# Substitutions in an antibody Fv against a DUF960 protein

The chemical problem at this site is a mixed surface. A short strand offers backbone groups that need hydrogen-bond partners, while nearby helices set charged side chains beside hydrophobic ones. The target is a DUF960 domain-containing protein from Mycoplasmatota, possibly a single domain of it.

Target: MMKHKCTFSRSTRYLTRGISETVPLEIQIFMWSEIDKVVVAEQVDYLQVFEFKVKENHIEIEHRQEDPAYKKVHKVKKLNDYISLDQIKVFVIDDIDHSTMLLSSEY

Starting Fv: VH: EVQLVESGGGVVQPGRSLRLSCAASGFTFSKYGMHWVRQAPGRGLEWVAVISHDGSEKHYVDSVKGRFTISRDNSKNTLYLQMNSLRAEDTAVYFCASTTQYNPYYLPYWGQGTLVTVSS VL: DIQMTQSPSSLSASVGDRVTITCRASQSVEYLLNWYQQKPGKAPNLLIFAIDLHSSGVPSRFSGSGSGTEFTLTISSLQPEDFAAYYCLQSLGYPWTFGQGTRLEIK

This is the structural model for those sequences.
């Protein structure tokens, strides 16, 4: 059985309104760049998960996928307007001919 | 559904004043940056002005500085553009446009525009 | 002020053609480059933001690319409804500046 390679092609990346309204653009760009790294490594799941925890002095961004298992926690300096990110979960889903970033509450 | 509706356009003589309004609905207006963009007949788009969500920051294109004032009334969900000392080159359709709440770098929401004609 | 130079100023193409519109900035605009479509008598419609991210509802035949000072909008297979003017916009610095526009005509 040939398996489909998830590409998260840069030419067909989409966002929901929820992402556009909730997630600062620099954080969106960060999430896409972390997905790019997993794609280059050729060990990529169609579902990428980002989970946010706002701490006193920073935010923690956990990037994970299920198969193959992967998890990396990033600490990002806390900037203005990041309170909206506390305890949200973001999905990025590759659907063959496009990929979409969305809030888990929109799934 | 986000809606922006401009009003207040018309025909005026050079040197006169007009005030444009933009009524907003479908989002929490007080959390969004707001812009005016204009387009002269048959011409391209020109960015005119911006006001931050709380009104604390304003910027203008040089050609309108000192003559135009952007303002907002968050209790009325309304954006304004006061245009004084109007000139023929100010003739354009004026659009209001909005950022998203957390992303001030692009304009996904636009009104239909209102025409301002400045002529003798 | 950052000058945005857009080319071509107009072009004619047939349904199904691949079309490319180019925008050049007088200095780096980083990733803050956006593309708008405007049909006659209508407000501009956001197509692409942050170089290559699609606005909601934009057909996948539209794609953006580039970096720094040179950017392109590509329509991979032109459709009759794509007859419009197209504008790039830099939003790195005030005043924001649009390119002069490209008028796309369908043969």
């Amino acid at each position: 059985m040939m398996k489909h390679k998830c590409t998260f092609s840069r030419s067909t990346r989409y966002l929901t309104r929820g992402i556009s309204e909730t997630v600062p653009l620099e954080i969106q760009i960060f999430m896409w760049s972390e997905i790019d790294k997993v794609v280059v490594a050729e060990q990529v799941d169609y579902l990428q998960v980002f989970e946010f925890k706002v701490k006193e002095n920073h935010i923690e961004i956990e990037h994970r996928q299920e198969d193959p298992a992967y998890k990396k926690v990033h600490k990002v300096k806390k900037l203005n307007d990041y309170i909206s990110l506390d305890q949200i979960k973001v999905f990025v889903i590759d659907d063959i001919d496009h990929s979409t970033m969305l809030l888990s509450s929109e799934y | 559904e986000v809606q922006l509706v401009e009003s207040g356009g018309g025909v005026v003589q050079p040197g006169r004043s007009l005030r444009l309004s933009c009524a907003a609905s479908g989002f929490t207006f007080s959390k969004y940056g707001m812009h005016w963009v204009r387009q002269a007949p048959g011409r391209g788009l020109e960015w005119v002005a911006v006001i931050s969500h709380d009104g604390s920051e304003k910027h203008y294109v040089d050609s309108v500085k000192g003559r135009f004032t952007i303002s907002r009334d968050n209790s009325k969900n309304t954006l304004y553009l006061q245009m004084n000392s109007l000139r023929a080159e100010d003739t354009a359709v004026y659009f209001c446009a909005s950022t998203t709440q957390y992303n001030p770098y692009y304009l996904p929401y636009w009104g239909q525009g209102t025409l301002v004609t400045v002529s003798s | 002020d950052i000058q945005m130079t857009q080319s071509p100023s107009s072009l004619s193409a047939s349904v199904g053609d691949r079309v490319t519109i180019t925008c050049r900035a007088s200095q780096s605009v980083e990733y803050l480059l956006n593309w708008y479509q405007q049909k006659p008598g209508k407000a501009p419609n956001l197509l692409i933001f942050a170089i290559d991210l699609h606005s909601s509802g934009v057909p996948s035949r539209f794609s953006g690319s580039g970096s720094g000072t040179e950017f392109t909008l590509t329509i991979s297979s032109l459709q009759p409804e794509d007859f419009a003017a197209y504008y790039c916009l830099q939003s790195l610095g005030y005043p924001w500046t649009f390119g002069q526009g490209t008028r796309l005509e369908i043969k």

All structures and binding effects here are computed, not measured. Numbering is sequential along each chain. Antibody residues carry VH or VL, and the others belong to the target.

## VL His54Lys

VL His54, in CDR-L2, packs against Thr12 and Tyr14 and hydrogen-bonds to the Arg13 backbone. The lysine mutant is predicted to boost binding and becomes the best design so far. It keeps the packing and the main-chain pairing with Arg13, extends that pairing to Leu15, and bonds to the Ser11 backbone. Closer pairing with the strand may explain the gain.

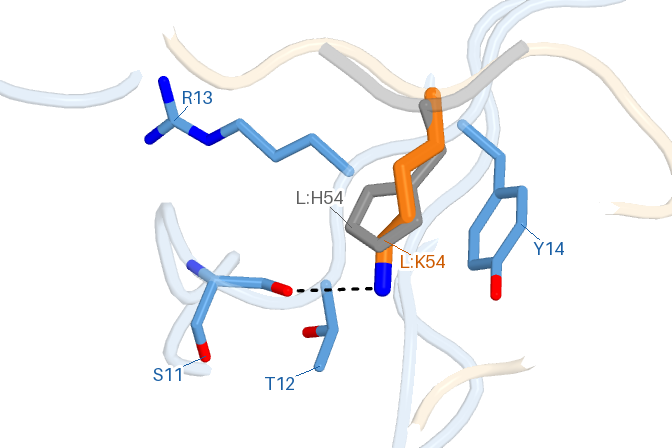
VL His54Lys beside Ser11, Thr12, Arg13 and Tyr14, with the old side chain gray, the new one orange and target residues blue. Dashes in these pictures mark polar contacts in a single prediction; the text follows the consensus of the predictions, so the two can differ.

## VL Lys54Arg

Arginine replaces VL Lys54, which lies along the target from Ser11 to Leu15. This mutant underperforms badly in silico, so lysine stays. No reliable pose emerges, leaving the cause unclear, but positive charge alone is evidently not enough.

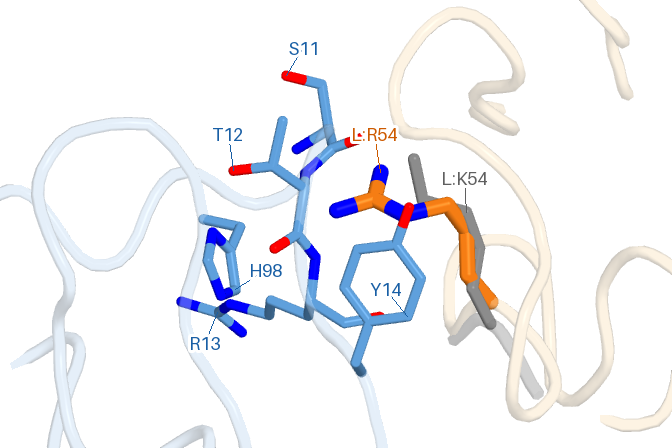
VL Lys54Arg laid onto the earlier design's pose, with Ser11, Thr12, Arg13, Tyr14 and His98.

## VL Asp52Glu and VL Lys54Leu

VL Asp52 forms a salt bridge with Arg10, and VL Lys54 bonds to the backbone of Ser11, Arg13 and Leu15. Substituting both is expected to reduce affinity, and neither change is kept. The salt bridge survives, but the Ser11 and Leu15 bonds vanish, and VL Leu53 leaves Leu15. Looser strand pairing is a plausible cause, though the substitutions cannot be judged separately.

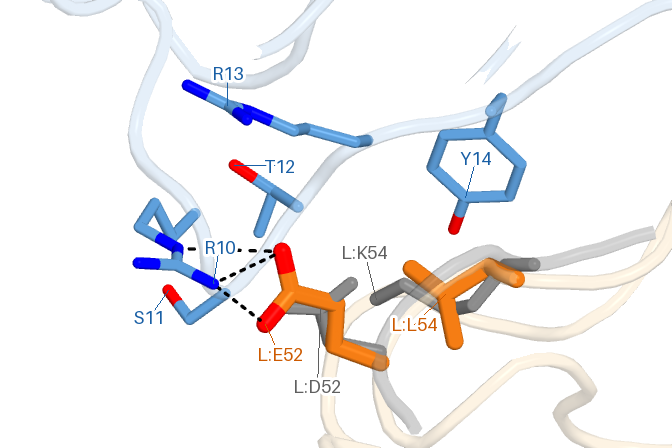
VL Asp52Glu and VL Lys54Leu with Arg10, Ser11, Thr12, Arg13 and Tyr14.

## VH Tyr106Ala

In the best design so far, VH Tyr106 of CDR-H3 only grazes Ser20, Leu25 and Gln28. Trimming it to alanine leaves predicted binding about the same, and tyrosine is retained. Alanine makes no lasting contact. VH Tyr102 gains contacts from Val23 to Leu25, while VH Tyr32 loses Glu21 and VH Thr100 stops packing on Ser20. These shifts may cancel.

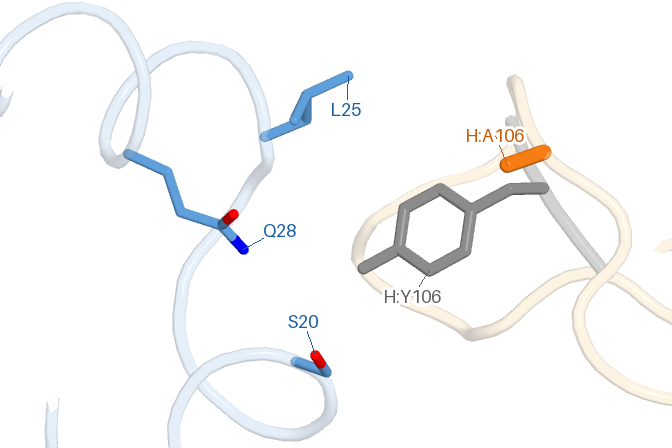
VH Tyr106Ala near Ser20, Leu25 and Gln28.

## VL Ser55Lys

VL Ser55, in CDR-L2, sits at the edge of contact with Tyr14 and Leu15. Lysine here is predicted to diminish binding sharply and is dropped. It touches the same residues just as lightly, while VL Leu53 loses its packing against Arg13. A charge beside hydrophobic Leu15 may be unwelcome, but the contacts hardly explain so large a loss.

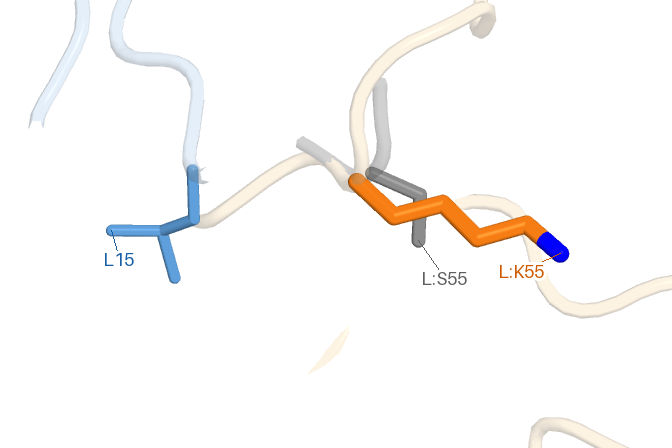
VL Ser55Lys next to Leu15.

## VL Ser55Leu

The same serine, brushing Tyr14 and Leu15, now becomes leucine. The mutant outperforms the best design so far in silico and takes its place. Leucine's contacts are light but extend to Thr16 and Ser20, and VL Ser56 gains a hydrogen bond to the Leu15 backbone. Given the lysine result, the likely benefit is nonpolar bulk that settles the loop against the strand.

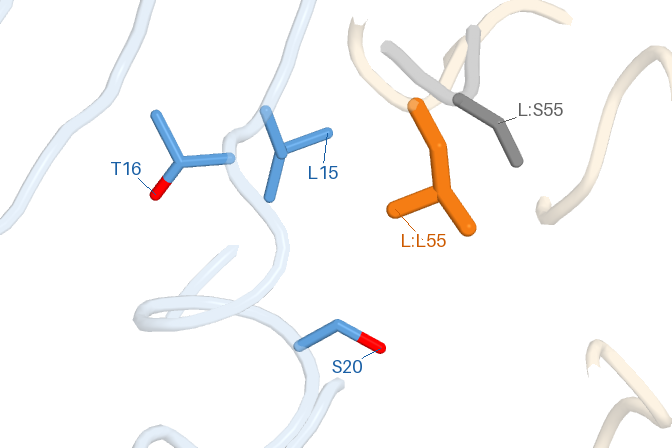
VL Ser55Leu with Leu15, Thr16 and Ser20.

## VH Thr100Pro and VL Leu92Tyr

VH Thr100, in CDR-H3, bonds to the Ser20 backbone and packs against Ser20 and Glu21. VL Leu92, in CDR-L3, has no persistent target contact. Expected affinity hardly moves with this pair, which is set aside. Proline keeps only the Ser20 packing, and the new tyrosine stays clear of the target. The VH Gly26 backbone gains a bond to Arg17, perhaps offsetting contacts lost between VH Tyr102 and Thr22 and between VH Tyr109 and Glu21.

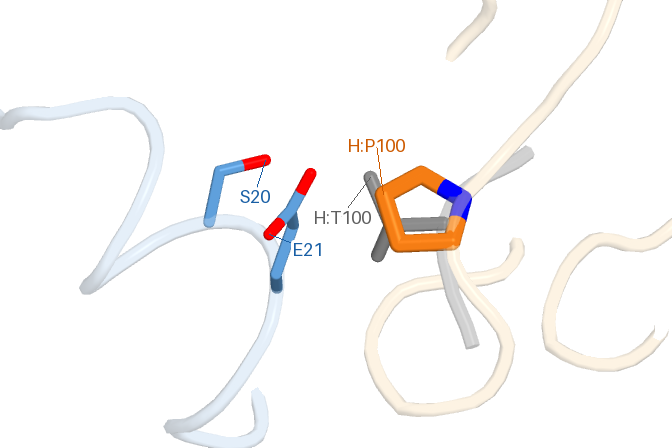
VH Thr100Pro beside Ser20 and Glu21.

## VL Asp52Gln

In the current model, VL Asp52 makes only glancing contact with Arg10 and Arg13. The glutamine mutant performs about equally in silico, so aspartate remains. Glutamine packs against Arg10, and VH Tyr109 loses a bond to Arg17. The negative charge appears dispensable, perhaps because its salt bridge forms only intermittently.

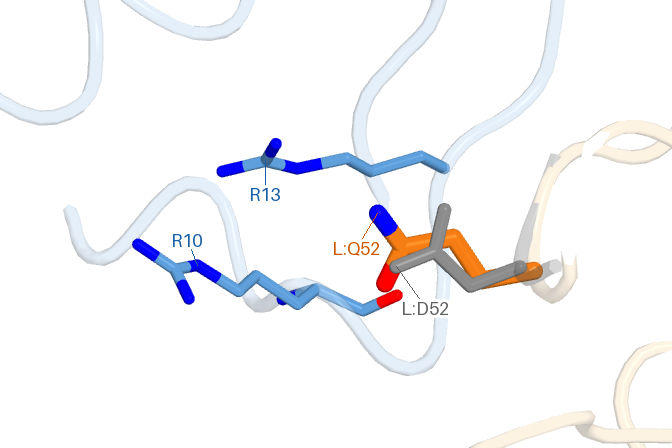
VL Asp52Gln with Arg10 and Arg13.

## VH Gln101Phe and VH Tyr106Ile

Within CDR-H3, VH Gln101 skims Glu21, and VH Tyr106 now hydrogen-bonds to Ser20. The double substitution is predicted to diminish binding and is not adopted. Phenylalanine still only skims Glu21, and isoleucine finds no stable partner. VH Tyr102 gains contacts with Pro24 and Ser84, but VH Asn103 loses Pro24 and its bonds to the Ser20 and Val23 backbone. The loop may sit less well, though neither change can be singled out.

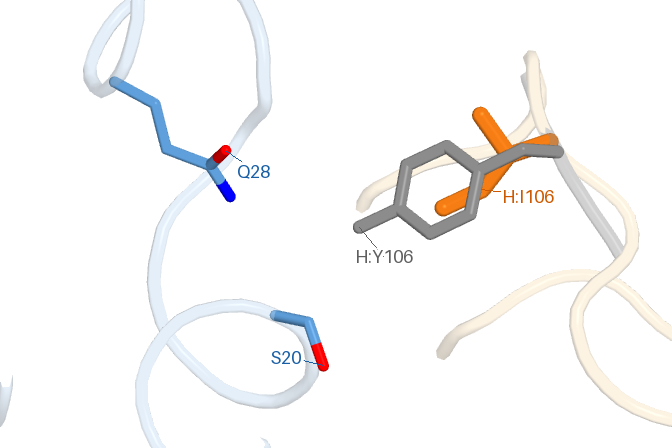
VH Tyr106Ile near Ser20 and Gln28.

## VH Asn103Phe

VH Asn103, in CDR-H3, bonds to the backbone of Ser20, Val23 and Leu25 and packs against Pro24 and Leu25. Phenylalanine is expected to reduce affinity severely, so asparagine stays. Of those contacts, only the Leu25 packing remains. VH Tyr102 picks up Glu21, but VH Tyr105 loses Leu25 and VH Tyr106 loses Ser20. The ring is probably too bulky and nonpolar for a niche lined with backbone groups.

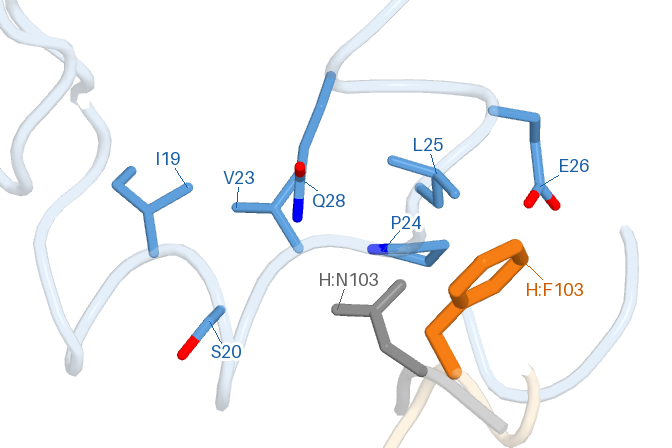
VH Asn103Phe among Ile19, Ser20, Val23, Pro24, Leu25, Glu26 and Gln28.

## VL Ala50Ile and VL Lys54Met

VL Ala50, in CDR-L2, rests against Leu25, while VL Lys54 pairs with the strand and bonds to the Ser11 backbone. In silico, the double mutant underperforms by a wide margin and is discarded. Isoleucine still touches Leu25, but VL Phe49 no longer does. Methionine keeps the strand pairing without the Ser11 bond, and VL Ser56 loses its bond to Leu15. Crowding at Leu25, the missing amine, or both could be responsible.

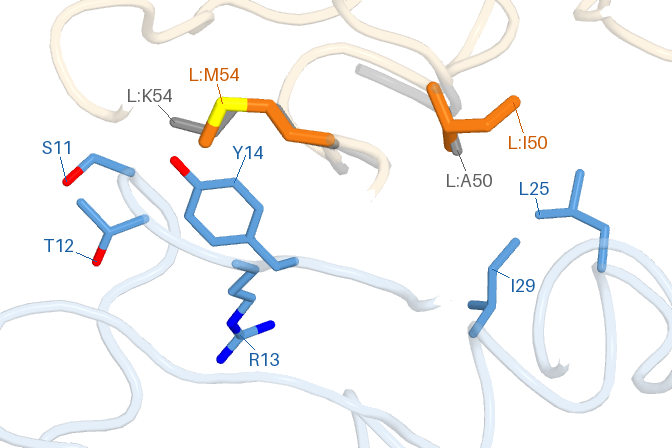
VL Ala50Ile and VL Lys54Met with Ser11, Thr12, Arg13, Tyr14, Leu25 and Ile29.

## VL Leu53Ile

VL Leu53, in CDR-L2, packs against Arg13, Leu15 and Trp32, bridging strand and helix. Its isomer is predicted to diminish binding greatly, and leucine is kept. Isoleucine holds only Leu15. Branching closer to the backbone probably prevents it from filling the space toward Arg13 and Trp32, so shape seems to matter even at equal size.

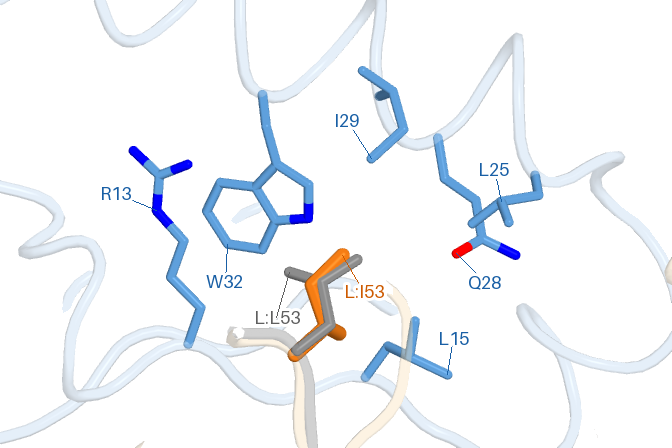
VL Leu53Ile with Arg13, Leu15, Leu25, Gln28, Ile29 and Trp32.

## VH Thr100Pro and VH Asn103Ser

VH Thr100 contacts Ser20 and Glu21, and VH Asn103 bonds to the backbone of Ser20, Val23 and Leu25. Together, these substitutions are expected to enhance affinity, and the mutant becomes the best design so far. Proline packs against Ser20 and serine against Leu25, but the old hydrogen bonds are gone, as are those from VH Tyr109 to Arg17 and Glu21. In exchange, VH Gly26 bonds to Arg17 and VH Tyr102 reaches Pro24 and Asp81.

A stiffer loop with a small residue at VH 103 may seat better. Proline brings no gain alongside VL Leu92Tyr, but serine is never tested alone, so the credit belongs to the pair.

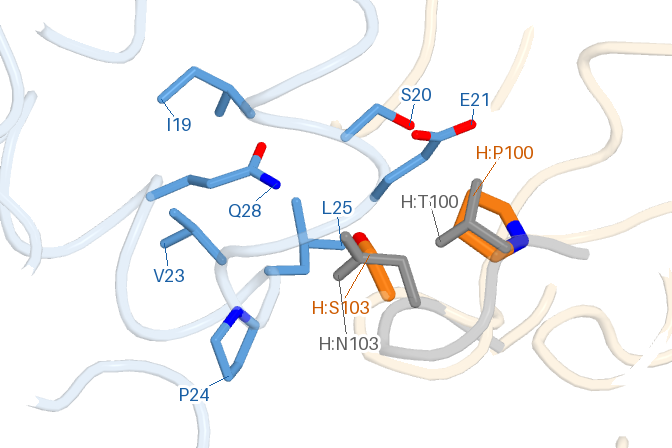
VH Thr100Pro and VH Asn103Ser with Ile19, Ser20, Glu21, Val23, Pro24, Leu25 and Gln28.

## VL Phe49Tyr

VL Phe49, a framework residue, packs against Leu15 and Leu25. Adding a hydroxyl has little effect on predicted binding, and phenylalanine stays. Tyrosine preserves the packing and hydrogen-bonds to Gln28. That bond may merely repay the cost of taking the hydroxyl out of water.

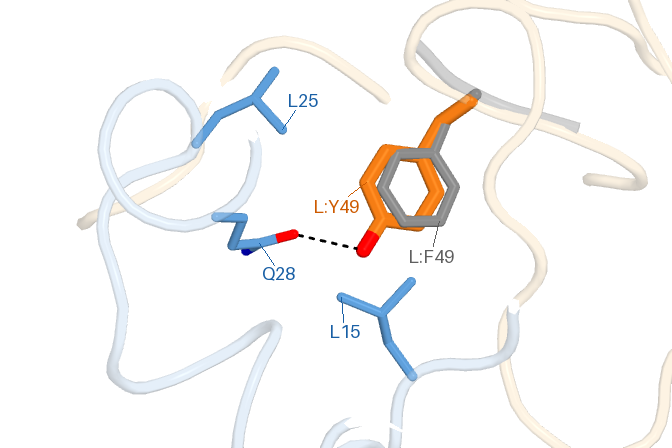
VL Phe49Tyr with Leu15, Leu25 and Gln28.

## VH Tyr102Ile

VH Tyr102, in CDR-H3, lies against Thr22, Pro24, Asp81 and Ser84. The isoleucine mutant roughly matches the best design so far in silico and is not carried forward. It gives up Ser84 but adds Glu21 and Val23, which suggests that this patch accepts aliphatic packing as readily as an aromatic ring.

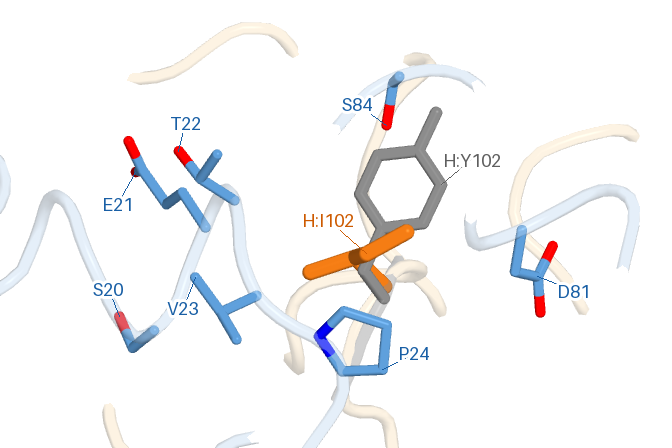
VH Tyr102Ile with Ser20, Glu21, Thr22, Val23, Pro24, Asp81 and Ser84.

## VL Lys54His

VL Lys54 bonds to the backbone of Ser11, Arg13 and Leu15 and packs against Tyr14. Restoring histidine is expected to leave affinity essentially unchanged, so lysine remains. Histidine trades the Ser11 bond for one to the Arg13 backbone and, unlike in the starting design, also pairs with Leu15. The evolved loop may now hold that pairing with either residue, which would explain why lysine's earlier advantage fades.

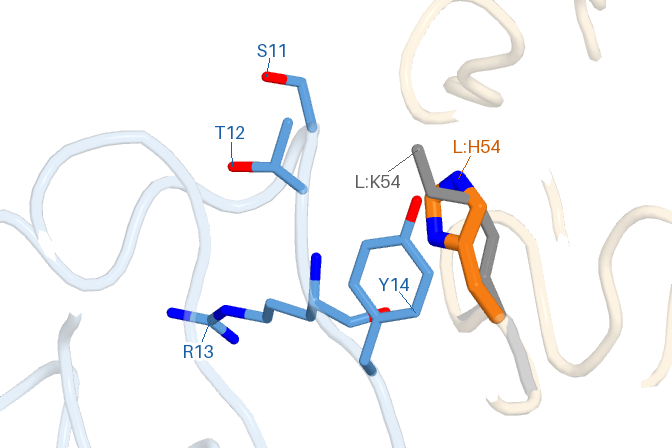
VL Lys54His beside Ser11, Thr12, Arg13 and Tyr14.

## The resulting design

The best design overall carries VH Thr100Pro, VH Asn103Ser, VL His54Lys and VL Ser55Leu. It far outperforms the starting Fv in silico, and its interface is modelled with confidence.

Final Fv: VH: EVQLVESGGGVVQPGRSLRLSCAASGFTFSKYGMHWVRQAPGRGLEWVAVISHDGSEKHYVDSVKGRFTISRDNSKNTLYLQMNSLRAEDTAVYFCASTPQYSPYYLPYWGQGTLVTVSS VL: DIQMTQSPSSLSASVGDRVTITCRASQSVEYLLNWYQQKPGKAPNLLIFAIDLKLSGVPSRFSGSGSGTEFTLTISSLQPEDFAAYYCLQSLGYPWTFGQGTRLEIK

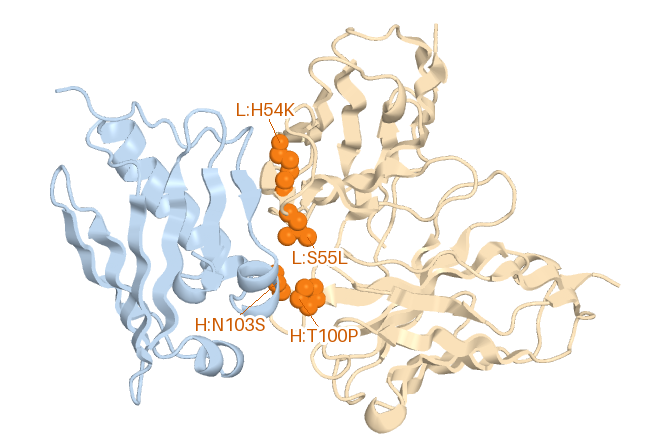
The whole final complex, with the target pale blue, the Fv pale orange and the substituted side chains as orange spheres.

## What this target wants from a binder

The predictions favor a CDR-L2 that pairs with the target strand, through VL 54 at Arg13 and Leu15 and VL Ser56 at Leu15. Lysine or, in the final context, histidine suits VL 54. Leucine is preferred at VL 53, reaching Trp32, and at VL 55, beside Leu15. VL 49 accepts either phenylalanine or tyrosine against Leu15 and Leu25, while VL 52 does not seem to need its charge.

Around the helices, the models favor proline at VH 100 together with small, polar serine at VH 103, and a sizeable packing residue, tyrosine or isoleucine, at VH 102. VL Tyr31, VL Ala50 and VH Tyr105 help enclose Leu25, and VH Tyr32 bonds to Glu21.

The predictions argue against isoleucine at VL 53, arginine at VL 54, lysine at VL 55 and phenylalanine at VH 103. Leucine or methionine at VL 54, isoleucine at VL 50 and the VH Gln101Phe and Tyr106Ile pair are also suspect, though each appears only in a double mutant. Overall, modelled binding seems to depend more on shape and strand pairing than on added side-chain hydrogen bonds.